# An antibody Fv against ribosome-binding factor A, one side chain at a time

The target is ribosome-binding factor A from Herpetosiphonaceae: MAKNKRVEQVAEEIKTILSNAIQFEIQDPRLGFVTLTSVNVSPDLYHANINVSVMGDDTARKDSLATLDRAKGFLRRELGQQMKLRAVPELHFHLDVTIDTRQYMDTLFNQVDEERRVNPPKLDDE

The starting binder is an antibody Fv: VH: QVQLVQSGAEVKKPGASVKVSCKAFGYTFTDSYIHWVRQAPGQGLEWVGWINGYSGGTRYAQKFQGRVTMTRDTSISTAYMELSRLRSDDTAVYYCARSDFIGPPGALDYWGQGTMVTVSS VL: DIQMTQSPSSVSASVGDRVTIACQASQSIIKYLNWYQQRPGKAPQLLIYKASNLQSGVPSRFSGSGSGTDFTLTINSLQPEDFATYYCQQYQSNPLTFGGGTKLEIK

The site combines a target loop, Glu25 to Arg30, with a helical surface that includes Arg70, Ala71, Phe74, Glu78 and Gln81. The starting Fv also reaches the target's C-terminal tail, between Val118 and Asp125. Nothing here is measured: every structure and every effect on binding is a prediction.

Binder residues are marked VH or VL and numbered sequentially along each chain. Each candidate makes one change to the parent sequence, meaning the best design up to that point.

## The tip of CDR-H3

True or false: VH I102T would cost the binder some of its predicted binding.

Result: True, and the predicted loss is large. VH Ile102 nestles against the target's Ile26, Arg70, Ala71 and Phe74, bridging loop and helix. With threonine, the Fv can no longer be placed reliably. Threonine keeps the branched shape but is shorter and carries a hydroxyl, so it probably covers this largely nonpolar patch poorly.

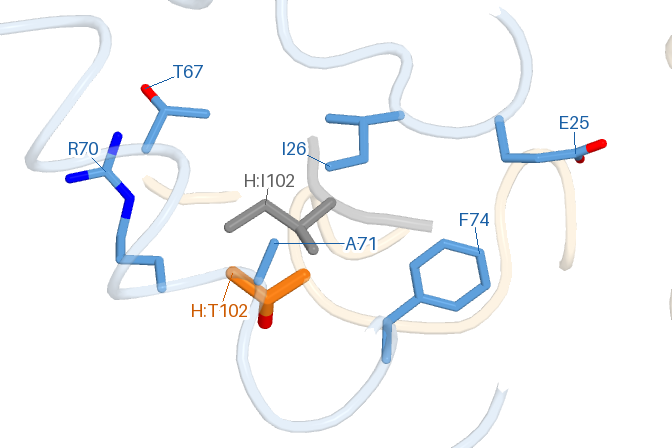
VH I102T, with the old side chain in gray, the new one in orange and target residues, including Ile26, Arg70, Ala71 and Phe74, in blue. Each close-up shows one of several predicted models, with close polar atoms joined by dashes; the text follows the consensus of the predictions, so the two can differ.

Does the VH G103L candidate show enhanced predicted affinity over the parent sequence?

Result: No, predicted affinity is diminished. VH Gly103 makes a main-chain hydrogen bond with the backbone of target Glu25, while the leucine candidate has no dependable binding geometry. Lacking a side chain, glycine lets two backbones approach closely, and leucine may obstruct that approach.

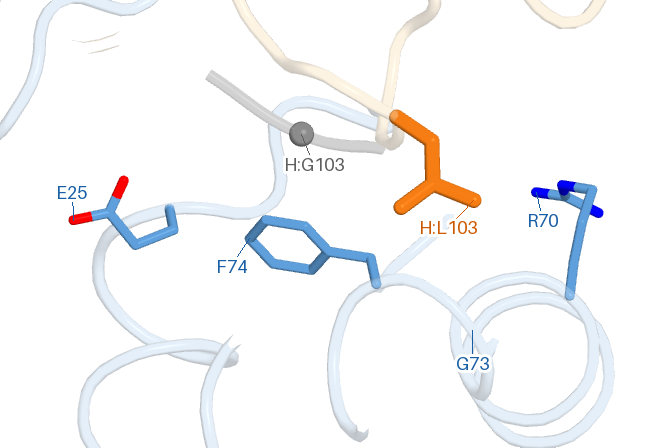
VH G103L beside target Glu25, Arg70, Gly73 and Phe74.

Is VH F101G harmful or helpful to the modelled complex?

Result: Harmful, severely so. VH Phe101 lies along the target's Gln27, Asp28 and Pro29, and its backbone hydrogen-bonds to that of Gln27. With glycine, the arrangement of the complex becomes uncertain. Glycine could in principle keep the hydrogen bond, so the likely costs are the missing ring and a floppier loop.

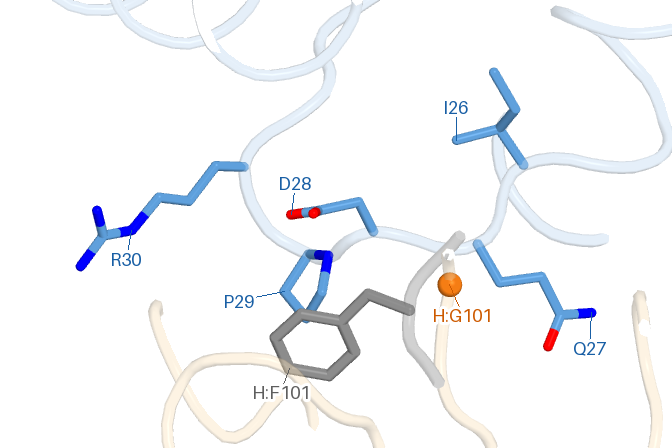
VH F101G with the target loop from Ile26 to Arg30.

Good or bad for predicted binding: VH I102Q?

Result: Bad, by a wide margin. The fit of VH Ile102 between target Ile26 and Phe74 gives way to a model too uncertain to read. Glutamine has length to spare but ends in a polar amide, which suggests that reach alone cannot replace a hydrocarbon surface.

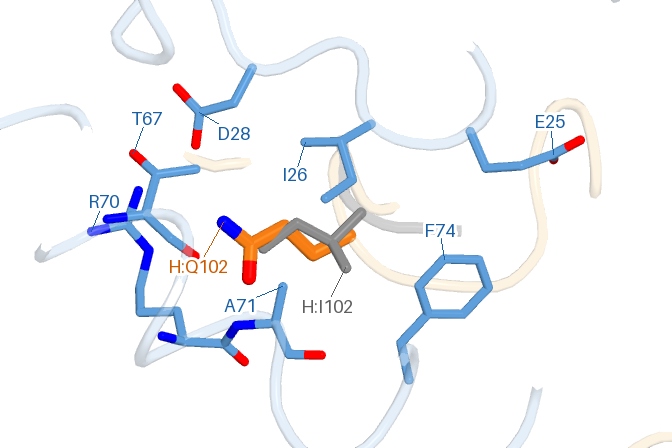
VH I102Q laid onto the parent's pose, among target Ile26, Asp28, Arg70, Ala71 and Phe74.

## CDR-H2 and neighbouring CDR-H3

True or false: VH S55N would weaken the binder's predicted hold on the target.

Result: False; it is predicted to gain binding. VH Ser55 has no consistent partner, whereas asparagine just reaches the target's Pro29 and Asp124. Elsewhere, VH Pro105 leaves target Leu123, and VL Tyr49 loses its hydrogen bond to target Arg77. The extra reach may help, though such light contacts hardly explain the gain. VH S55N joins the parent sequence.

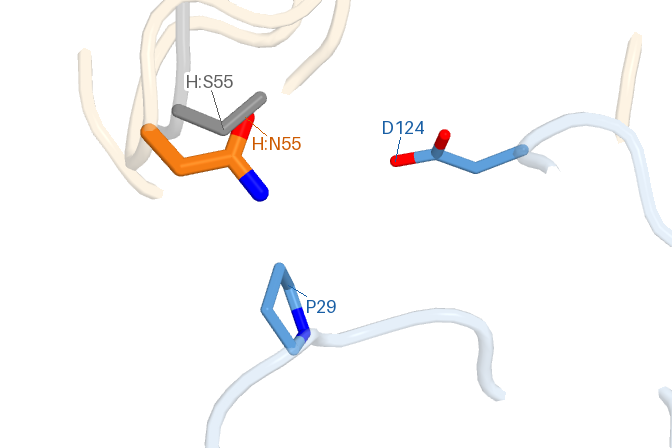
VH S55N with target Pro29 and Asp124.

Is the VH I102D candidate expected to have higher affinity than the parent sequence?

Result: No, its expected affinity is far lower. In this parent, VH Ile102 rests against target Arg70, Ala71 and Phe74; aspartate yields no trustworthy placement. A salt bridge to that arginine might look possible, but stripping water from a carboxylate beside a phenyl ring probably costs more than the pairing could repay.

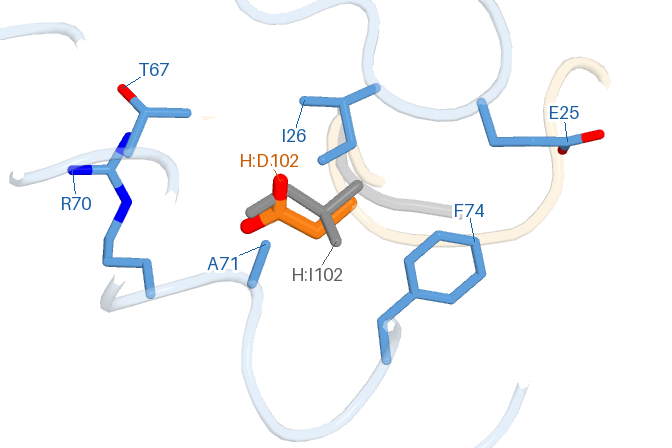
VH I102D laid onto the parent's pose, near target Ile26, Thr67, Arg70, Ala71 and Phe74.

## CDR-L3 and the target's tail

Does VL Y91T harm or help the predicted complex?

Result: It helps. VL Tyr91 only grazes target Pro121 in the parent, and threonine grazes target Pro120 instead. The hydrogen bond from VH Asn52 to target Asp124 disappears, as does the contact of VH Pro105 with target Gln27. These contacts do not account for the improvement; perhaps a smaller residue lets the neighbouring loops settle differently. VL Y91T is carried forward.

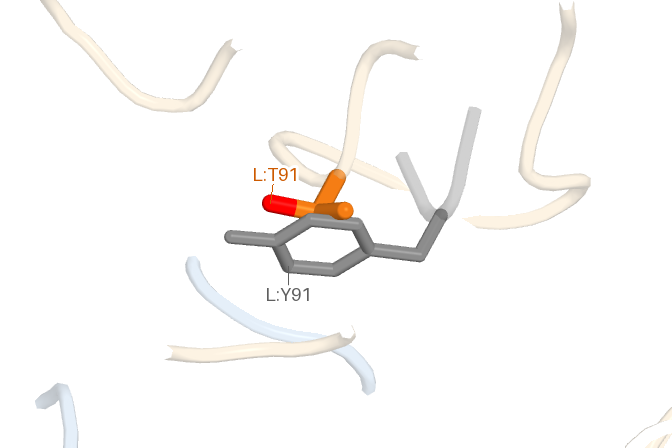
VL Y91T, with no target residue close enough to be drawn.

Good or bad for computed binding: VL Q92M?

Result: Neither good nor bad. VL Gln92 brushes the target's Asn119 and Pro120, and methionine makes no lasting contact. Those faint touches apparently contribute little, and the parent sequence keeps its glutamine.

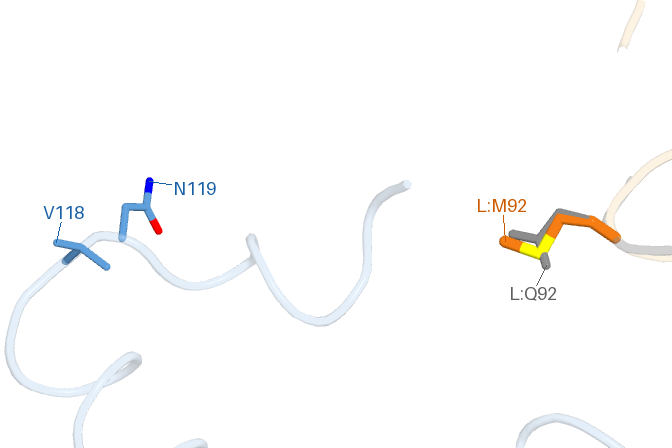
VL Q92M near target Val118 and Asn119.

True or false: VL S93N would give up some predicted binding.

Result: False; predicted binding is retained at about the same level. Neither serine nor asparagine engages the target steadily here, so exchanging one small polar group for another presumably has little to act on. The change is not kept.

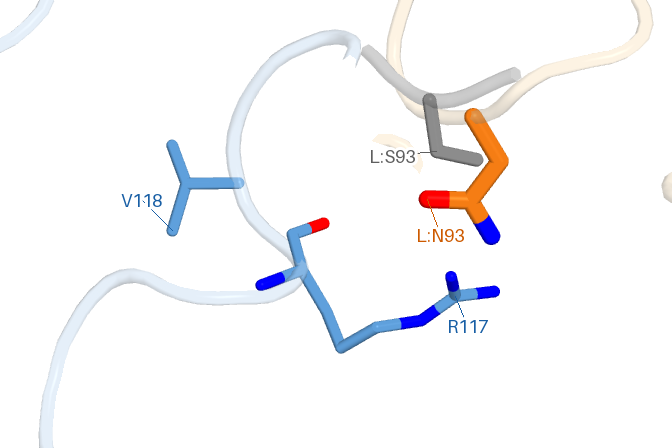
VL S93N near target Arg117 and Val118.

## The CDR2 loops of VH and VL

Does the VH N55M candidate show enhanced computed affinity over the parent sequence?

Result: No, the two are predicted to be comparable. VH Asn55 skims target Pro29 and Asp124, while methionine leans more fully on the proline alone. Since an amide and a thioether serve about equally, reaching farther than serine may matter more than polarity. Asparagine stays.

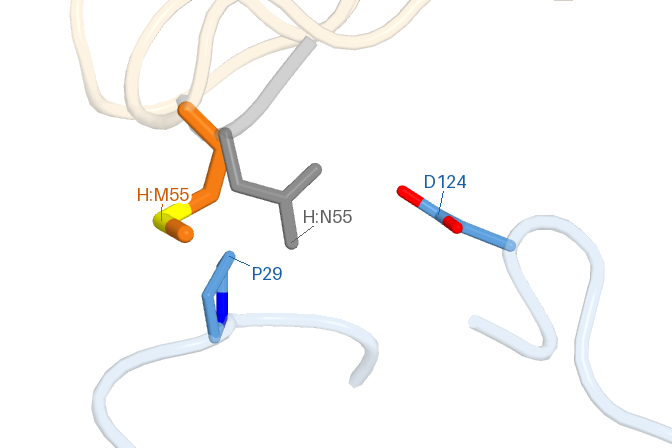
VH N55M with target Pro29 and Asp124.

Is VL K50I harmful or helpful to the modelled complex?

Result: Very harmful. VL Lys50 lies against target Glu25 and forms salt bridges with both it and target Glu78. With isoleucine, no convincing complex emerges. Lysine's long, positively tipped chain suits a pair of carboxylates, whereas a shorter hydrocarbon probably leaves both without a countercharge.

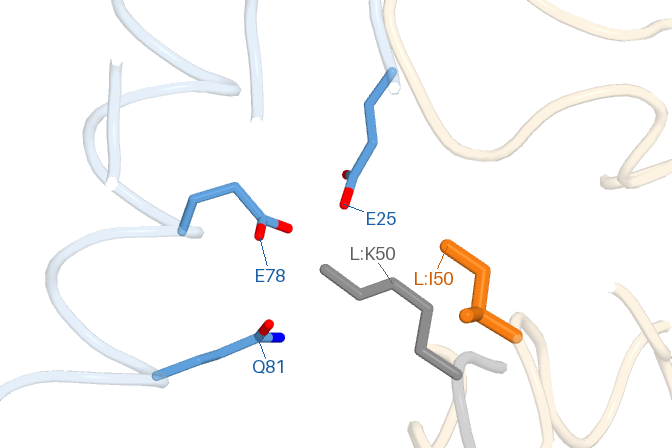
VL K50I with target Glu25, Glu78 and Gln81.

## CDR-H3 between the target's loop and helix

Good or bad for predicted binding: VH I102P?

Result: Very bad. VH Ile102 covers target Arg70, Ala71 and Phe74, and the proline candidate finds no well-defined position on the target. Proline is nonpolar, but its ring folds back onto the backbone and restricts it. Taken with threonine, glutamine and aspartate, this suggests that the patch needs a hydrophobic side chain that projects outward.

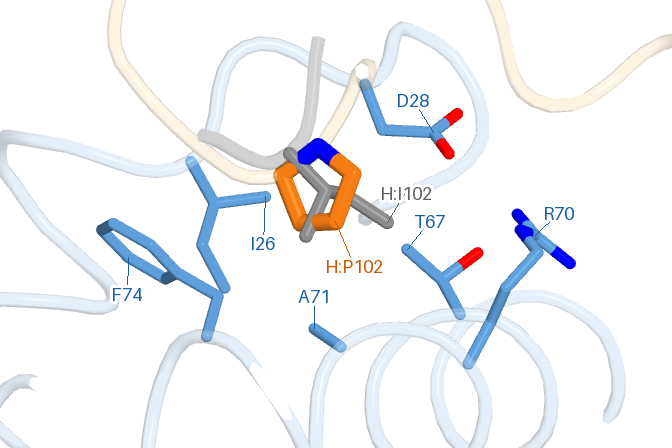
VH I102P among target Ile26, Thr67, Arg70, Ala71 and Phe74.

True or false: VH G103Y would cost the Fv some of its modelled binding.

Result: True, much of the modelled binding is lost. In this parent, VH Gly103 sits lightly against target Glu25 and Phe74; with tyrosine, the docking is unresolved. Both an aliphatic and an aromatic replacement fare poorly, pointing to a lack of room or to a backbone turn that favors glycine.

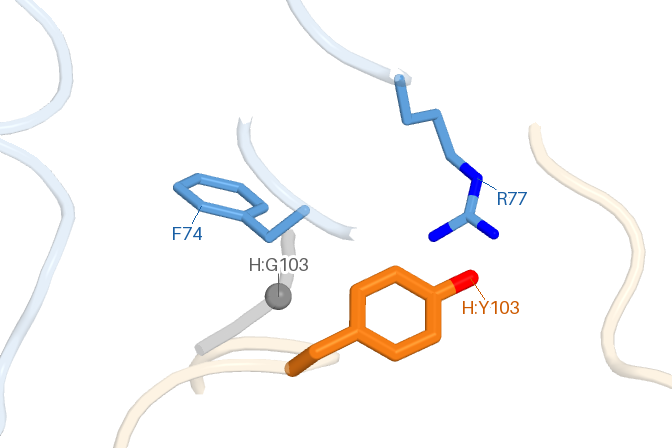
VH G103Y beside target Phe74 and Arg77.

Does the VH F101R candidate improve on the predicted affinity of the parent sequence?

Result: No, predicted affinity is greatly diminished. VH Phe101 spans target Gln27 to Pro29 and pairs with the backbone of Gln27, but the arginine model is too unsure to assign contacts. Although target Asp28 offers an opposite charge, arginine does poorly, as glycine does. A flat aromatic face against the loop is probably what counts.

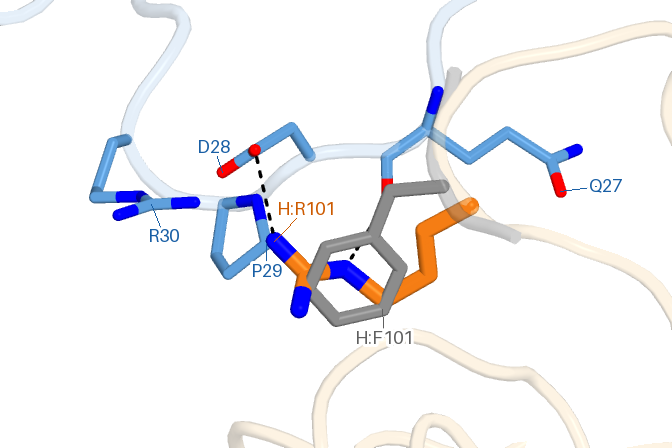
VH F101R with target Gln27, Asp28, Pro29 and Arg30.

## CDR-L3, CDR-H1 and the base of CDR-H3

Is VL Q92Y harmful or helpful to the predicted complex?

Result: Neither; roughly neutral. Where VL Gln92 brushes target Asn119 and Pro120, tyrosine settles against that proline, and VH Asn52 regains its hydrogen bond to target Asp124. Methionine reduces contact with the tail and tyrosine adds to it, yet neither shifts the outcome, so this contact seems to carry little weight. Glutamine remains.

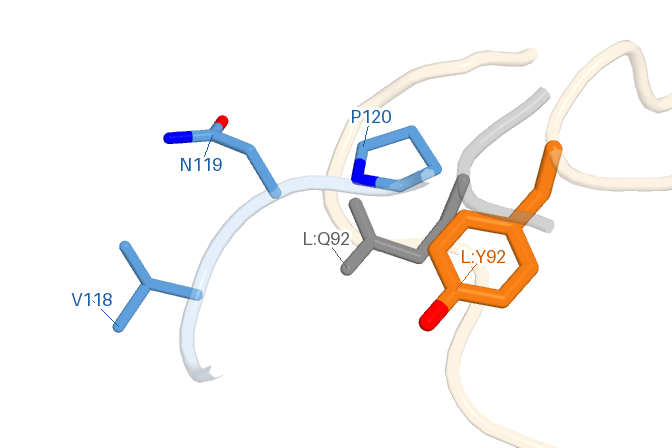
VL Q92Y with target Val118, Asn119 and Pro120.

Good or bad for expected binding: VH T30D?

Result: Neither. VH Thr30 hydrogen-bonds to target Arg30 through its backbone, while aspartate makes only glancing contact with that arginine. Charge attraction may offset the lost bond, or the bond may be worth little. The parent sequence keeps threonine.

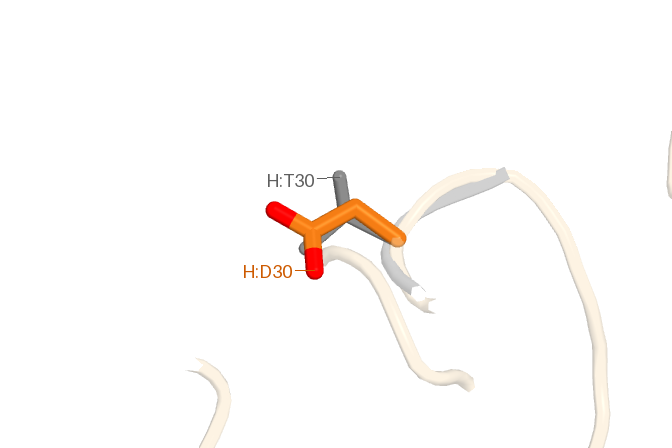
VH T30D, with no target residue near enough to be drawn.

True or false: VH A107L would reduce predicted binding to the target.

Result: False; the candidate gains predicted binding. Neither alanine nor leucine holds a contact with the target, but the Fv shifts its position. The backbone of VH Gly103 regains its hydrogen bond with the backbone of target Glu25 and adds one to target Gln27, while VH Pro105 moves off Glu25. Leucine plausibly acts indirectly, bracing CDR-H3 from within the antibody. VH A107L is kept.

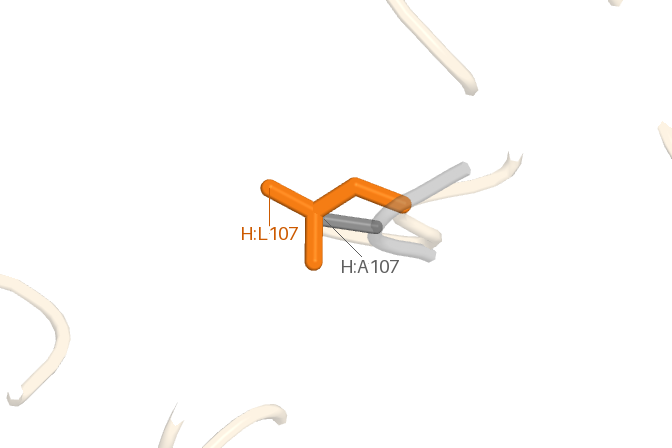
VH A107L, with no target residue within drawing range.

## The whole interface

The best design of the series carries VH S55N, VH A107L and VL Y91T. It is predicted to bind far better than the start, and its interface is modelled with confidence.

Its sequence is: VH: QVQLVQSGAEVKKPGASVKVSCKAFGYTFTDSYIHWVRQAPGQGLEWVGWINGYNGGTRYAQKFQGRVTMTRDTSISTAYMELSRLRSDDTAVYYCARSDFIGPPGLLDYWGQGTMVTVSS VL: DIQMTQSPSSVSASVGDRVTIACQASQSIIKYLNWYQQRPGKAPQLLIYKASNLQSGVPSRFSGSGSGTDFTLTINSLQPEDFATYYCQQTQSNPLTFGGGTKLEIK

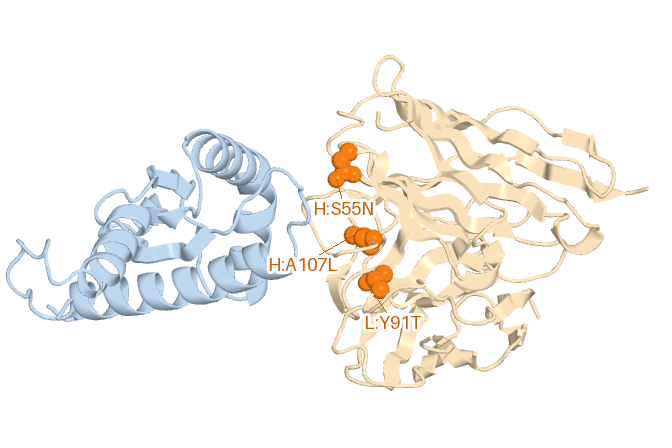
The whole final complex, with the target in pale blue, the binder in pale orange and the side chains that differ from the start as orange spheres.

What, then, does this target want from a binder? The predictions favor a CDR-H3 tip with an aromatic ring at VH 101 along target Gln27 to Pro29, a projecting hydrophobic side chain such as isoleucine at VH 102 against target Arg70, Ala71 and Phe74, and glycine at VH 103 for close backbone pairing. They also favor a positive charge at VL 50, facing target Glu25 and Glu78. Alongside these, VH Asp31 forms a salt bridge with target Arg30, VH Tyr33 meets target Gln27, and VH Tyr54 covers target Pro29 and Arg30, although no candidate tests these positions.

Around that core, the predictions prefer asparagine or methionine to serine at VH 55, threonine to tyrosine at VL 91, and leucine to alanine at VH 107. They are indifferent to the changes tried at VH 30, VL 92 and VL 93, and the extra tail contact from VL 92 earns nothing evident. They argue against removing the ring at VH 101, putting a polar residue or proline at VH 102, adding bulk at VH 103, or trading the charge at VL 50 for a hydrocarbon.